# Redesigning an antibody Fv against a bacterial DUF2203 family protein

Target, a bacterial DUF2203 family protein: MAEYKTKRIFTYEEALEALPQVQKITTEAIQEISVLAAQIFALRDEDQKKRYEKQQAVIVNNWVQTLEQMGCEVKGLWLVDFDNGEGYYCWQYPESNLEYFHGYTEGFAGRSKLF

Starting antibody Fv, heavy chain then light chain: VH: DVQLQESGPSLVKPSQTLSLTCSVTGDSEKVRAVSWIRKFPGNRLEYMGYVTRKGSKNYNPSLKSRISITRDTSKNQYYLDLNSVTTEDTATYYCANANLKYWGQGTLVTVSA VL: DIVLTQSPATLSVTPGNSVSLSCRASQSVGQYLHWYQQKSHESPRLLIKAAFLRLSGIPSRFSGSGSGTDFTLSINSVETEDFGMYFCQQGSGIPLTFGGGTKLEIK

Backbone model:
């Protein structure tokens, strides 16, 4: 049982405790992506554009891996869910708080405000 | 290391209730809810609904009048009951976890007179 | 219900070539579009979540793109193990729905 603690269930309080780090990691990834996007937009060399796009993909993959190692589920750019055993507490950049929930089969559009 | 497995009868008569069991083994604590999905002849998939370990339920509205999904957490078993079946309910039935990552092998249920 | 239309219904390809499979939603599903592979006599296997996020253990020749209503699954350099059915699934609206599938077969 090498991975007996790989899936995490969050209480609301645990998700709130994790949120500042989730926000920081996500903001840093977005900033790196945005710098590369501006450089790509200015380029005419297709080979150089492809190299920067590969760098963007690496940044996204690292962002996903980091969040999933924290026990979160990544649901898209820039959507992070915290499984609470009944559904997900749901956060999207740049939301400042953790205020939404949706069931396992409702998507982001089906989320409801907690308070 | 999560395994889900469907069991139950392979033949059900019209107007009867189709009853299936999903047994969850291995890292069963990773499974917080079980979904039921069916695949009709011709490869059409239909999401049926889920139940969580705490008993919260969500059903496909098209089945809401006929479906019941329940569980026994002490046995790590989840149950599907579909009432008043017709031949149109003939399908392969799957159980899966909430995010549809872990699936059972499926069980074919034929509804025939 | 949100209808997912997959095209083509059947796609014949010689191994080593690349293909693209289409999924179109009847209304926006944002990024909540997932791709599954189902080989004969097997259960569905989740490949791509959230339009483009490849699951661990899925070969890098699989990639997804799109948002809103138009989505694509791409397979670069198809291998013989890739033949089978491919389904898209939306998780935005209730109920969850699947596309009708694309059969990928050897040419």
């Amino acid at each position: 049982m090498a991975e007996y603690k790989t899936k995490r269930i969050f209480t609301y309080e645990e998700a709130l405790e994790a949120l500042p780090q989730v926000q920081k990691i996500t903001t840093e990834a977005i900033q790196e992506i945005s710098v590369l996007a501006a450089q790509i937009f200015a380029l005419r060399d297709e080979d150089q554009k492809k190299r920067y796009e590969k760098q963007q993909a690496v940044i996204v993959n690292n962002w996903v891996q980091t969040l999933e190692q924290m026990g979160c589920e990544v649901k898209g750019l820039w959507l992070v869910d915290f499984d609470n055993g009944e559904g997900y507490y749901c956060w999207q950049y740049p939301e400042s708080n953790l205020e939404y929930f949706h069931g396992y089969t409702e998507g982001f559009a089906g989320r409801s405000k907690l308070f | 290391d999560v395994q889900l497995q469907e069991s139950g009868p392979s033949l059900v008569k019209p107007s009867q209730t189709l009853s299936l069991t999903c047994s969850v083994t291995g890292d069963s604590e990773k499974v917080r809810a079980v979904s039921w999905i069916r695949k009709f002849p011709g490869n059409r998939l239909e999401y049926m609904g889920y139940v969580t370990r705490k008993g919260s339920k969500n059903y496909n509205p098209s089945l809401k009048s006929r479906i019941s999904i329940t569980r026994d957490t002490s046995k790590n078993q989840y149950y599907l009951d579909l009432n008043s079946v017709t031949t149109e309910d003939t399908a392969t039935y799957y159980c899966a976890n909430a995010n549809l990552k872990y699936w059972g092998q499926g069980t074919l249920v034929t509804v025939s007179a | 219900d949100i209808v997912l239309t997959q095209s083509p219904a059947t796609l014949s390809v010689t191994p080593g070539n690349s293909v693209s499979l289409s999924c179109r939603a009847s209304q926006s599903v944002g990024q909540y579009l997932h791709w599954y592979q189902q080989k004969s006599h097997e259960s569905p296997r989740l490949l791509i979540k959230a339009a483009f996020l490849r699951l661990s253990g899925i070969p890098s020749r699989f990639s997804g793109s799109g948002s809103g209503t138009d989505f694509t699954l791409s397979i670069n350099s198809v291998e013989t193990e890739d033949f089978g059915m491919y389904f898209c699934q939306q998780g935005s609206g209730i109920p969850l729905t699947f596309g009708g599938g694309t059969k990928l077969e050897i040419k």

Residues are numbered sequentially along each chain as shown. The structures here are computer predictions, and each outcome is a score computed at the predicted interface, not a laboratory measurement.

The antibody sits on a patch of the target built from a helix (V60, V64, E68), neighboring strands (E73 to L79, with D83, Y88 and F101) and loops, notably G103 to G110. In the starting model, the heavy chain covers the Y104 to E106 loop and E86, where heavy T52 and S56 hydrogen-bond to E86 and heavy N58 to E106. The light chain lies along the K75 to L79 strand and reaches the helix, where light K49 forms a salt bridge with E68.

Each candidate below changes the incumbent, the best design so far.

1. What do heavy R32->Y + N99->K do, one in CDR-H1 and the other in CDR-H3? The pair is a better predicted binder and becomes the incumbent. R32 rests on target I9; Y32 keeps that contact and adds G85. N99 only grazes E73 and Y88, whereas K99 sits firmly against both and forms salt bridges with E73 and D83. Opposite charges probably help, but the two replacements are not separated.

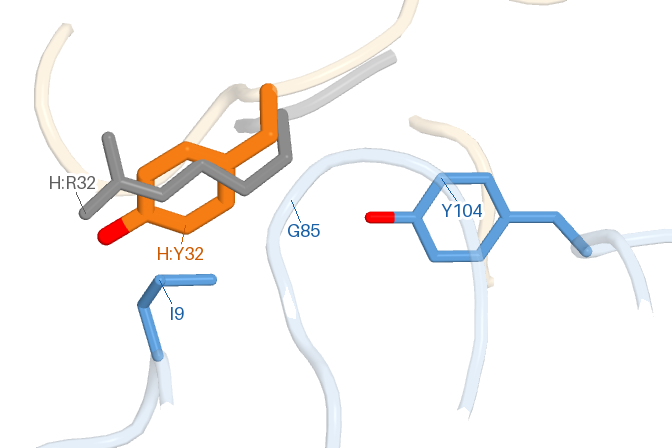
Heavy R32->Y near target I9, G85 and Y104, with the old side chain in gray, the new one in orange and the target in blue. Throughout, dashed lines are the polar contacts of just the one model drawn; the text goes by what most predictions agree on, which may be fewer bonds.

2. Can CDR-H3 take an acid beside the new lysine, through heavy A98->D? The candidate scores about level with the incumbent, which stays. Both A98 and D98 lie against target Y104, but D98 also comes near D83, another negative charge. Heavy K99 gains a hydrogen bond to Y88 while losing its packing there. These mixed changes may roughly cancel.

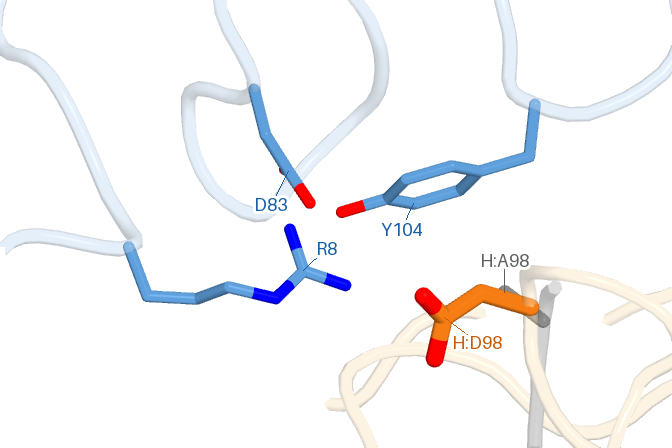
Heavy A98->D, shown with target R8, D83 and Y104.

3. How does the interface respond to two tryptophans, heavy Y50->W in CDR-H2 + light S92->W in CDR-L3? The modelled interaction becomes far weaker, and the incumbent stays. Y50 lies against target Y104 and T105 and hydrogen-bonds to the backbone of Y104; S92 pairs backbone to backbone with G107. The new complex is not predicted confidently enough to read its contacts, so neither the cause nor the culprit can be named.

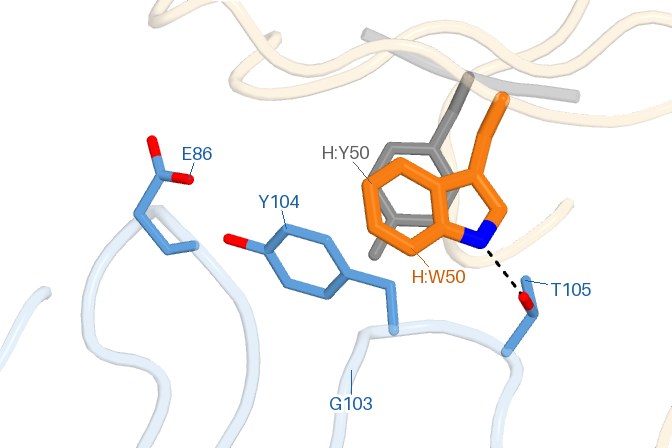
Heavy Y50->W, shown with target E86, G103, Y104 and T105.

4. What follows from heavy Y32->F in CDR-H1 + light F52->E in CDR-L2? This candidate is a far poorer predicted binder and is dropped. Y32 touches target I9 and G85, while light F52 sits against V60 and L77. An acid is a doubtful match for those two nonpolar side chains, but the prediction gives no dependable placement for either new residue, and the pair leaves the blame unassigned.

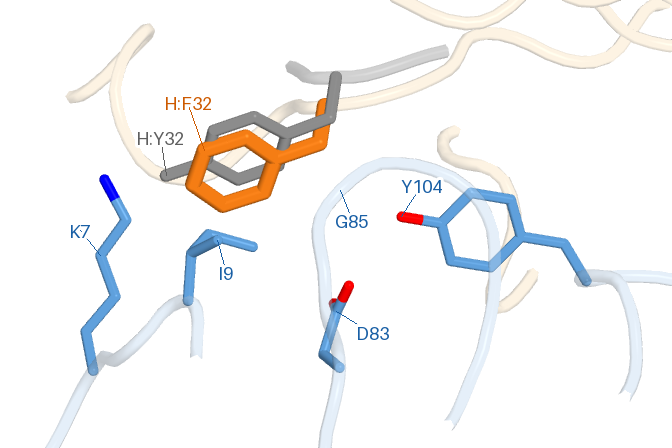
Heavy Y32->F, shown with target K7, I9, D83, G85 and Y104.

5. Is one positive charge as good as another in CDR-H3, if heavy K99->R is made alone? The modelled interaction gets weaker, so K99 remains. Lysine contacts target E73 and Y88 and forms salt bridges with E73 and D83. Arginine keeps its contact and salt bridge with E73 but loses the links to D83 and Y88, which may explain the drop. Charge alone does not seem to be enough here.

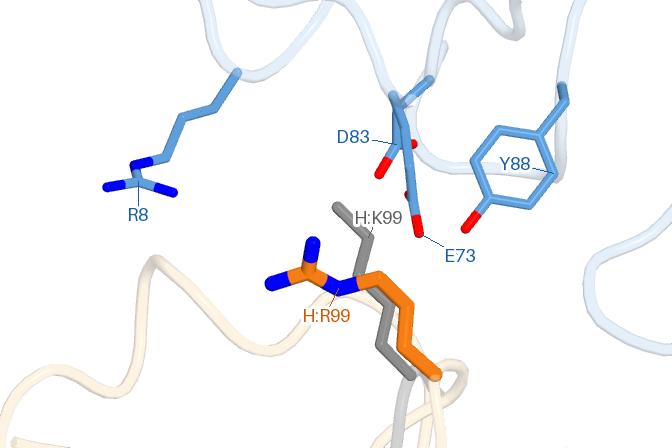
Heavy K99->R, shown with target R8, E73, D83 and Y88.

6. What does a larger aromatic residue do in CDR-L3, with light S92->Y? It makes a better predicted binder, and Y92 is carried forward. S92 pairs through its backbone with target G107; Y92 pairs with the backbone of A109 instead and lies against F108 and A109. Light Y32 gives up its contact with G107 and its hydrogen bond to the backbone of F108. The larger aromatic surface plausibly outweighs those losses.

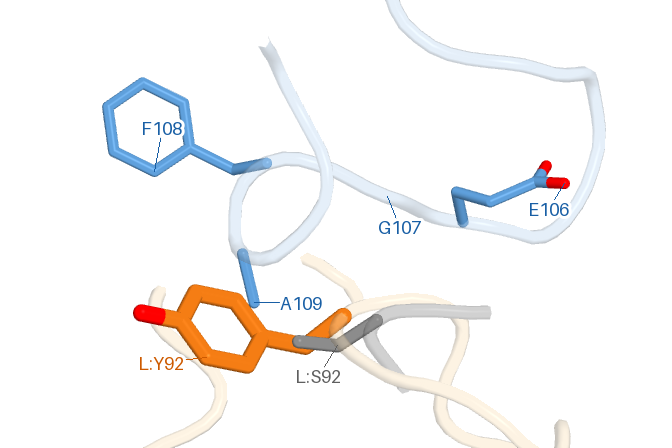
Light S92->Y, shown with target E106, G107, F108 and A109.

7. Does CDR-L1 need its aromatic ring, or will light Y32->I serve? The prediction hardly moves, and the incumbent keeps Y32. The tyrosine sits against target K75, L79 and F108; the smaller isoleucine meets the same residues only lightly. The ring's extra contact therefore seems to be worth little in this setting.

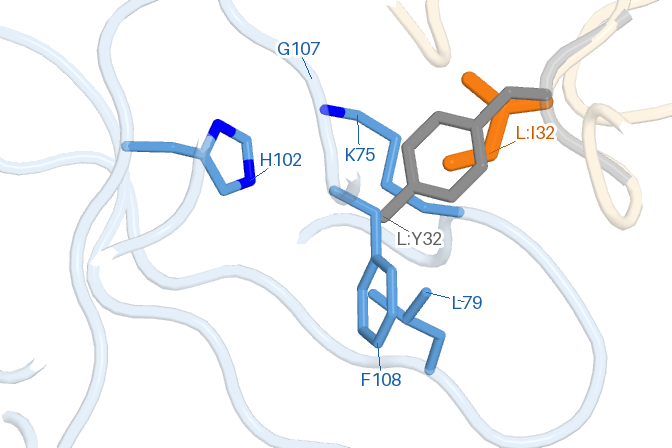
Light Y32->I, shown with target K75, L79, H102, G107 and F108.

8. How well does the light chain accept more polarity, through A50->E in CDR-L2 + L96->Q in CDR-L3? The candidate is a far poorer predicted binder, and both replacements are discarded. E50 still touches target K75, and Q96 still touches T105. Elsewhere, light F52 loses L77 and light Y92 loses F108, while the backbone of heavy K54 gains a hydrogen bond to E86. The lost nonpolar contacts may contribute, but they hardly account for so large a fall, and the pair cannot be split.

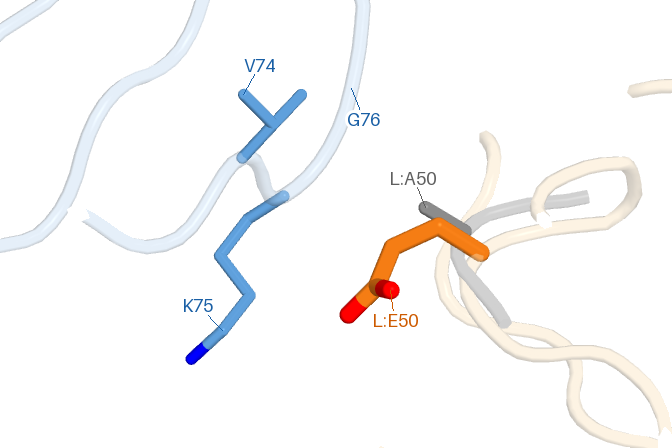
Light A50->E, shown with target V74, K75 and G76.

9. What if a CDR-H2 hydroxyl is exchanged for a methyl group, as in heavy T52->V? The modelled interaction weakens, and T52 stays. Both side chains rest against target E86 and Y104, but only threonine hydrogen-bonds to E86. Because the two are close in size, the missing polar link is the likeliest reason. New light-chain contacts with G107, from Y32 and G91, do not make up for it.

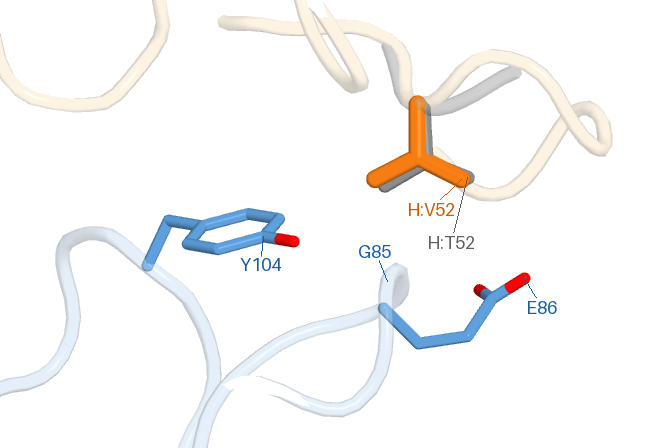
Heavy T52->V, shown with target G85, E86 and Y104.

10. What can a long, positively charged side chain do in CDR-H2, given heavy S56->R? It yields a better predicted binder, and R56 joins the incumbent. S56 hydrogen-bonds to target E86. R56 trades that bond for contact with E86 and F101 and a salt bridge with E106, while heavy Y50 also gains contact with E106. Pairing a positive side chain with an acidic one probably drives the gain.

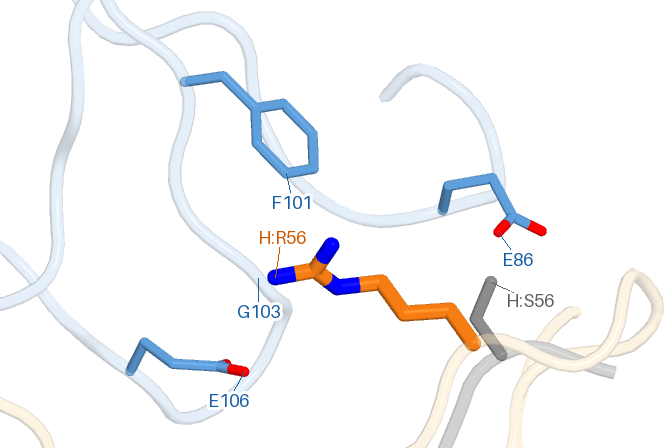
Heavy S56->R, shown with target E86, F101, G103 and E106.

11. Does it matter which basic residue occupies the next stretch of CDR-H2, if heavy K54->R is tried? The outcome is essentially unchanged, and K54 stays. Both side chains lie against target E86. The lysine's backbone hydrogen bond to E86 is absent with arginine, yet the prediction barely registers it, perhaps because charge and contact are retained.

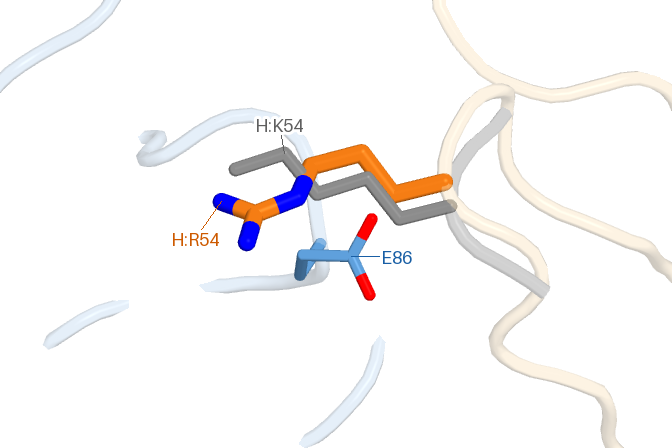
Heavy K54->R, shown with target E86.

12. What happens when heavy N58->R in CDR-H2 + K99->H in CDR-H3 are combined? This is a poorer predicted binder, and neither replacement is kept. R58 exchanges a hydrogen bond with target E106 for a salt bridge. H99 hydrogen-bonds to E73 and Y88 and touches Y4, but K99's salt bridges with E73 and D83 disappear. Heavy Y50 also loses E106, and light Y92 loses a backbone pairing with F108. Losing lysine's charge may hurt, though the pair leaves that unproven.

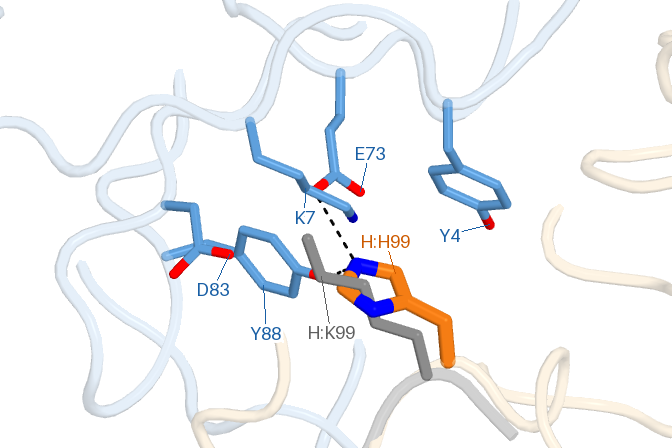
Heavy K99->H, shown with target Y4, K7, E73, D83 and Y88.

13. Is the hydroxyl of the CDR-H1 tyrosine needed, when heavy Y32->F stands alone? The candidate matches the incumbent, which keeps Y32. Phenylalanine holds the same contacts with target I9 and G85, so the hydroxyl seems dispensable. Light K49 gains a salt bridge with E3, without visible benefit. The result also shifts suspicion for the earlier failed pair toward light F52->E, although the incumbent has changed since then.

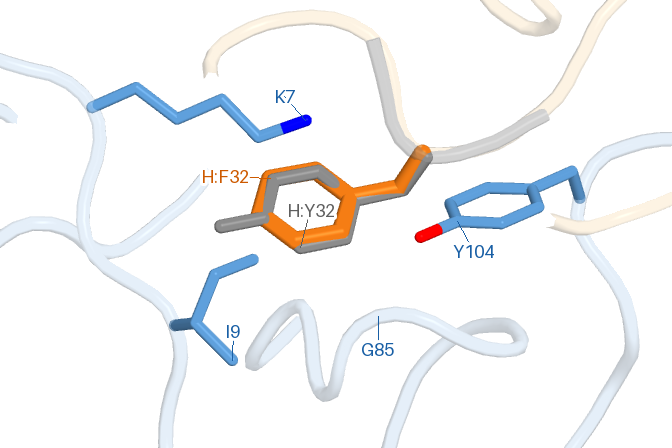
Heavy Y32->F, shown with target K7, I9, G85 and Y104.

14. Two replacements already seen singly return together: what do heavy A98->D + light Y32->I give now? They make a better predicted binder, and both are carried forward. D98 still touches target Y104 and lies near D83, but now forms a salt bridge with K7. I32 keeps L79 and F108 and loses K75. Heavy Y32 gains Y104, heavy Y47 a hydrogen bond to T105, and heavy K99 one to Y88. The salt bridge with K7 may help, but the credit belongs to the pair.

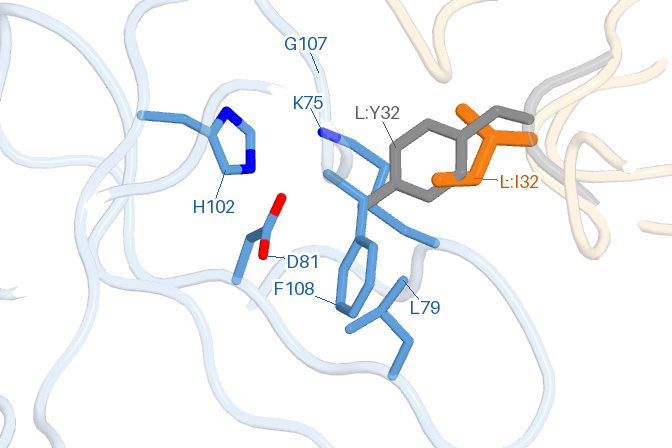
Light Y32->I, shown with target K75, L79, D81, H102, G107 and F108.

15. What changes at the edge of the interface with heavy S35->N in CDR-H1 + light L55->I in CDR-L2? Almost nothing, and the incumbent stands. Heavy residue 35 has only a slight contact with target T105 before and after. Light L55 brushes M1, and I55 has no lasting contact. Positions with so little contact would be expected to have little influence.

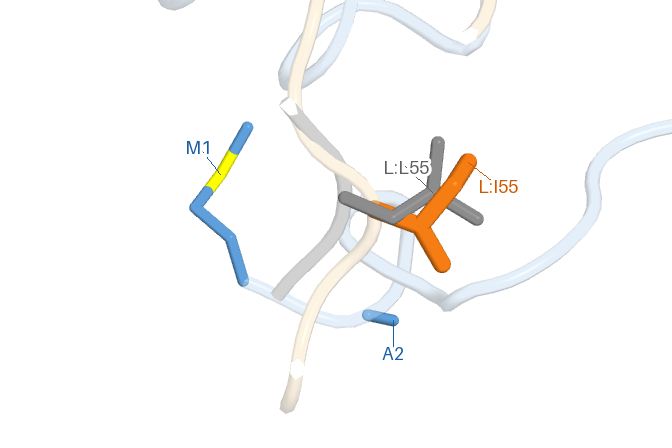
Light L55->I, shown with target M1 and A2.

The overall best is therefore the incumbent from the paired heavy A98->D + light Y32->I candidate. It carries heavy R32->Y, S56->R, A98->D and N99->K with light Y32->I and S92->Y, and is predicted to bind far better than the starting design.

Final design, heavy chain then light chain: VH: DVQLQESGPSLVKPSQTLSLTCSVTGDSEKVYAVSWIRKFPGNRLEYMGYVTRKGRKNYNPSLKSRISITRDTSKNQYYLDLNSVTTEDTATYYCANDKLKYWGQGTLVTVSA VL: DIVLTQSPATLSVTPGNSVSLSCRASQSVGQILHWYQQKSHESPRLLIKAAFLRLSGIPSRFSGSGSGTDFTLSINSVETEDFGMYFCQQGYGIPLTFGGGTKLEIK

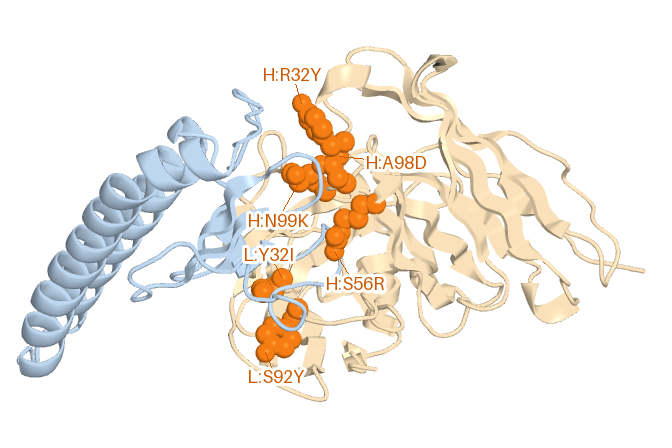
The whole final complex, with the target in pale blue, the antibody in pale orange and the side chains that differ from the start as orange spheres.

What does this target want from a binder? The predictions favor positive side chains facing its acidic residues, each suited to its place. Heavy 99 favors lysine, near E73 and D83: arginine alone is poorer, and histidine is poorer in a pair. Heavy 56 favors arginine, which reaches E106, while heavy 54 accepts either lysine or arginine beside E86. Heavy 52 should keep a hydroxyl for E86.

Elsewhere the surface favors aromatic and nonpolar contact. Heavy 32 accepts tyrosine or phenylalanine against I9 and G85, and light 92 favors tyrosine against F108 and A109. Light 32 tolerates isoleucine, and aspartate at heavy 98 improves the prediction only alongside it, in the later incumbent.

Some warnings are less certain because the replacements came in pairs. It seems prudent to avoid glutamate at light 52, to avoid adding polarity at light 50 and 96 together, and to avoid tryptophan at heavy 50 and light 92 together. Heavy N58 is also best left alone until arginine there is tested by itself.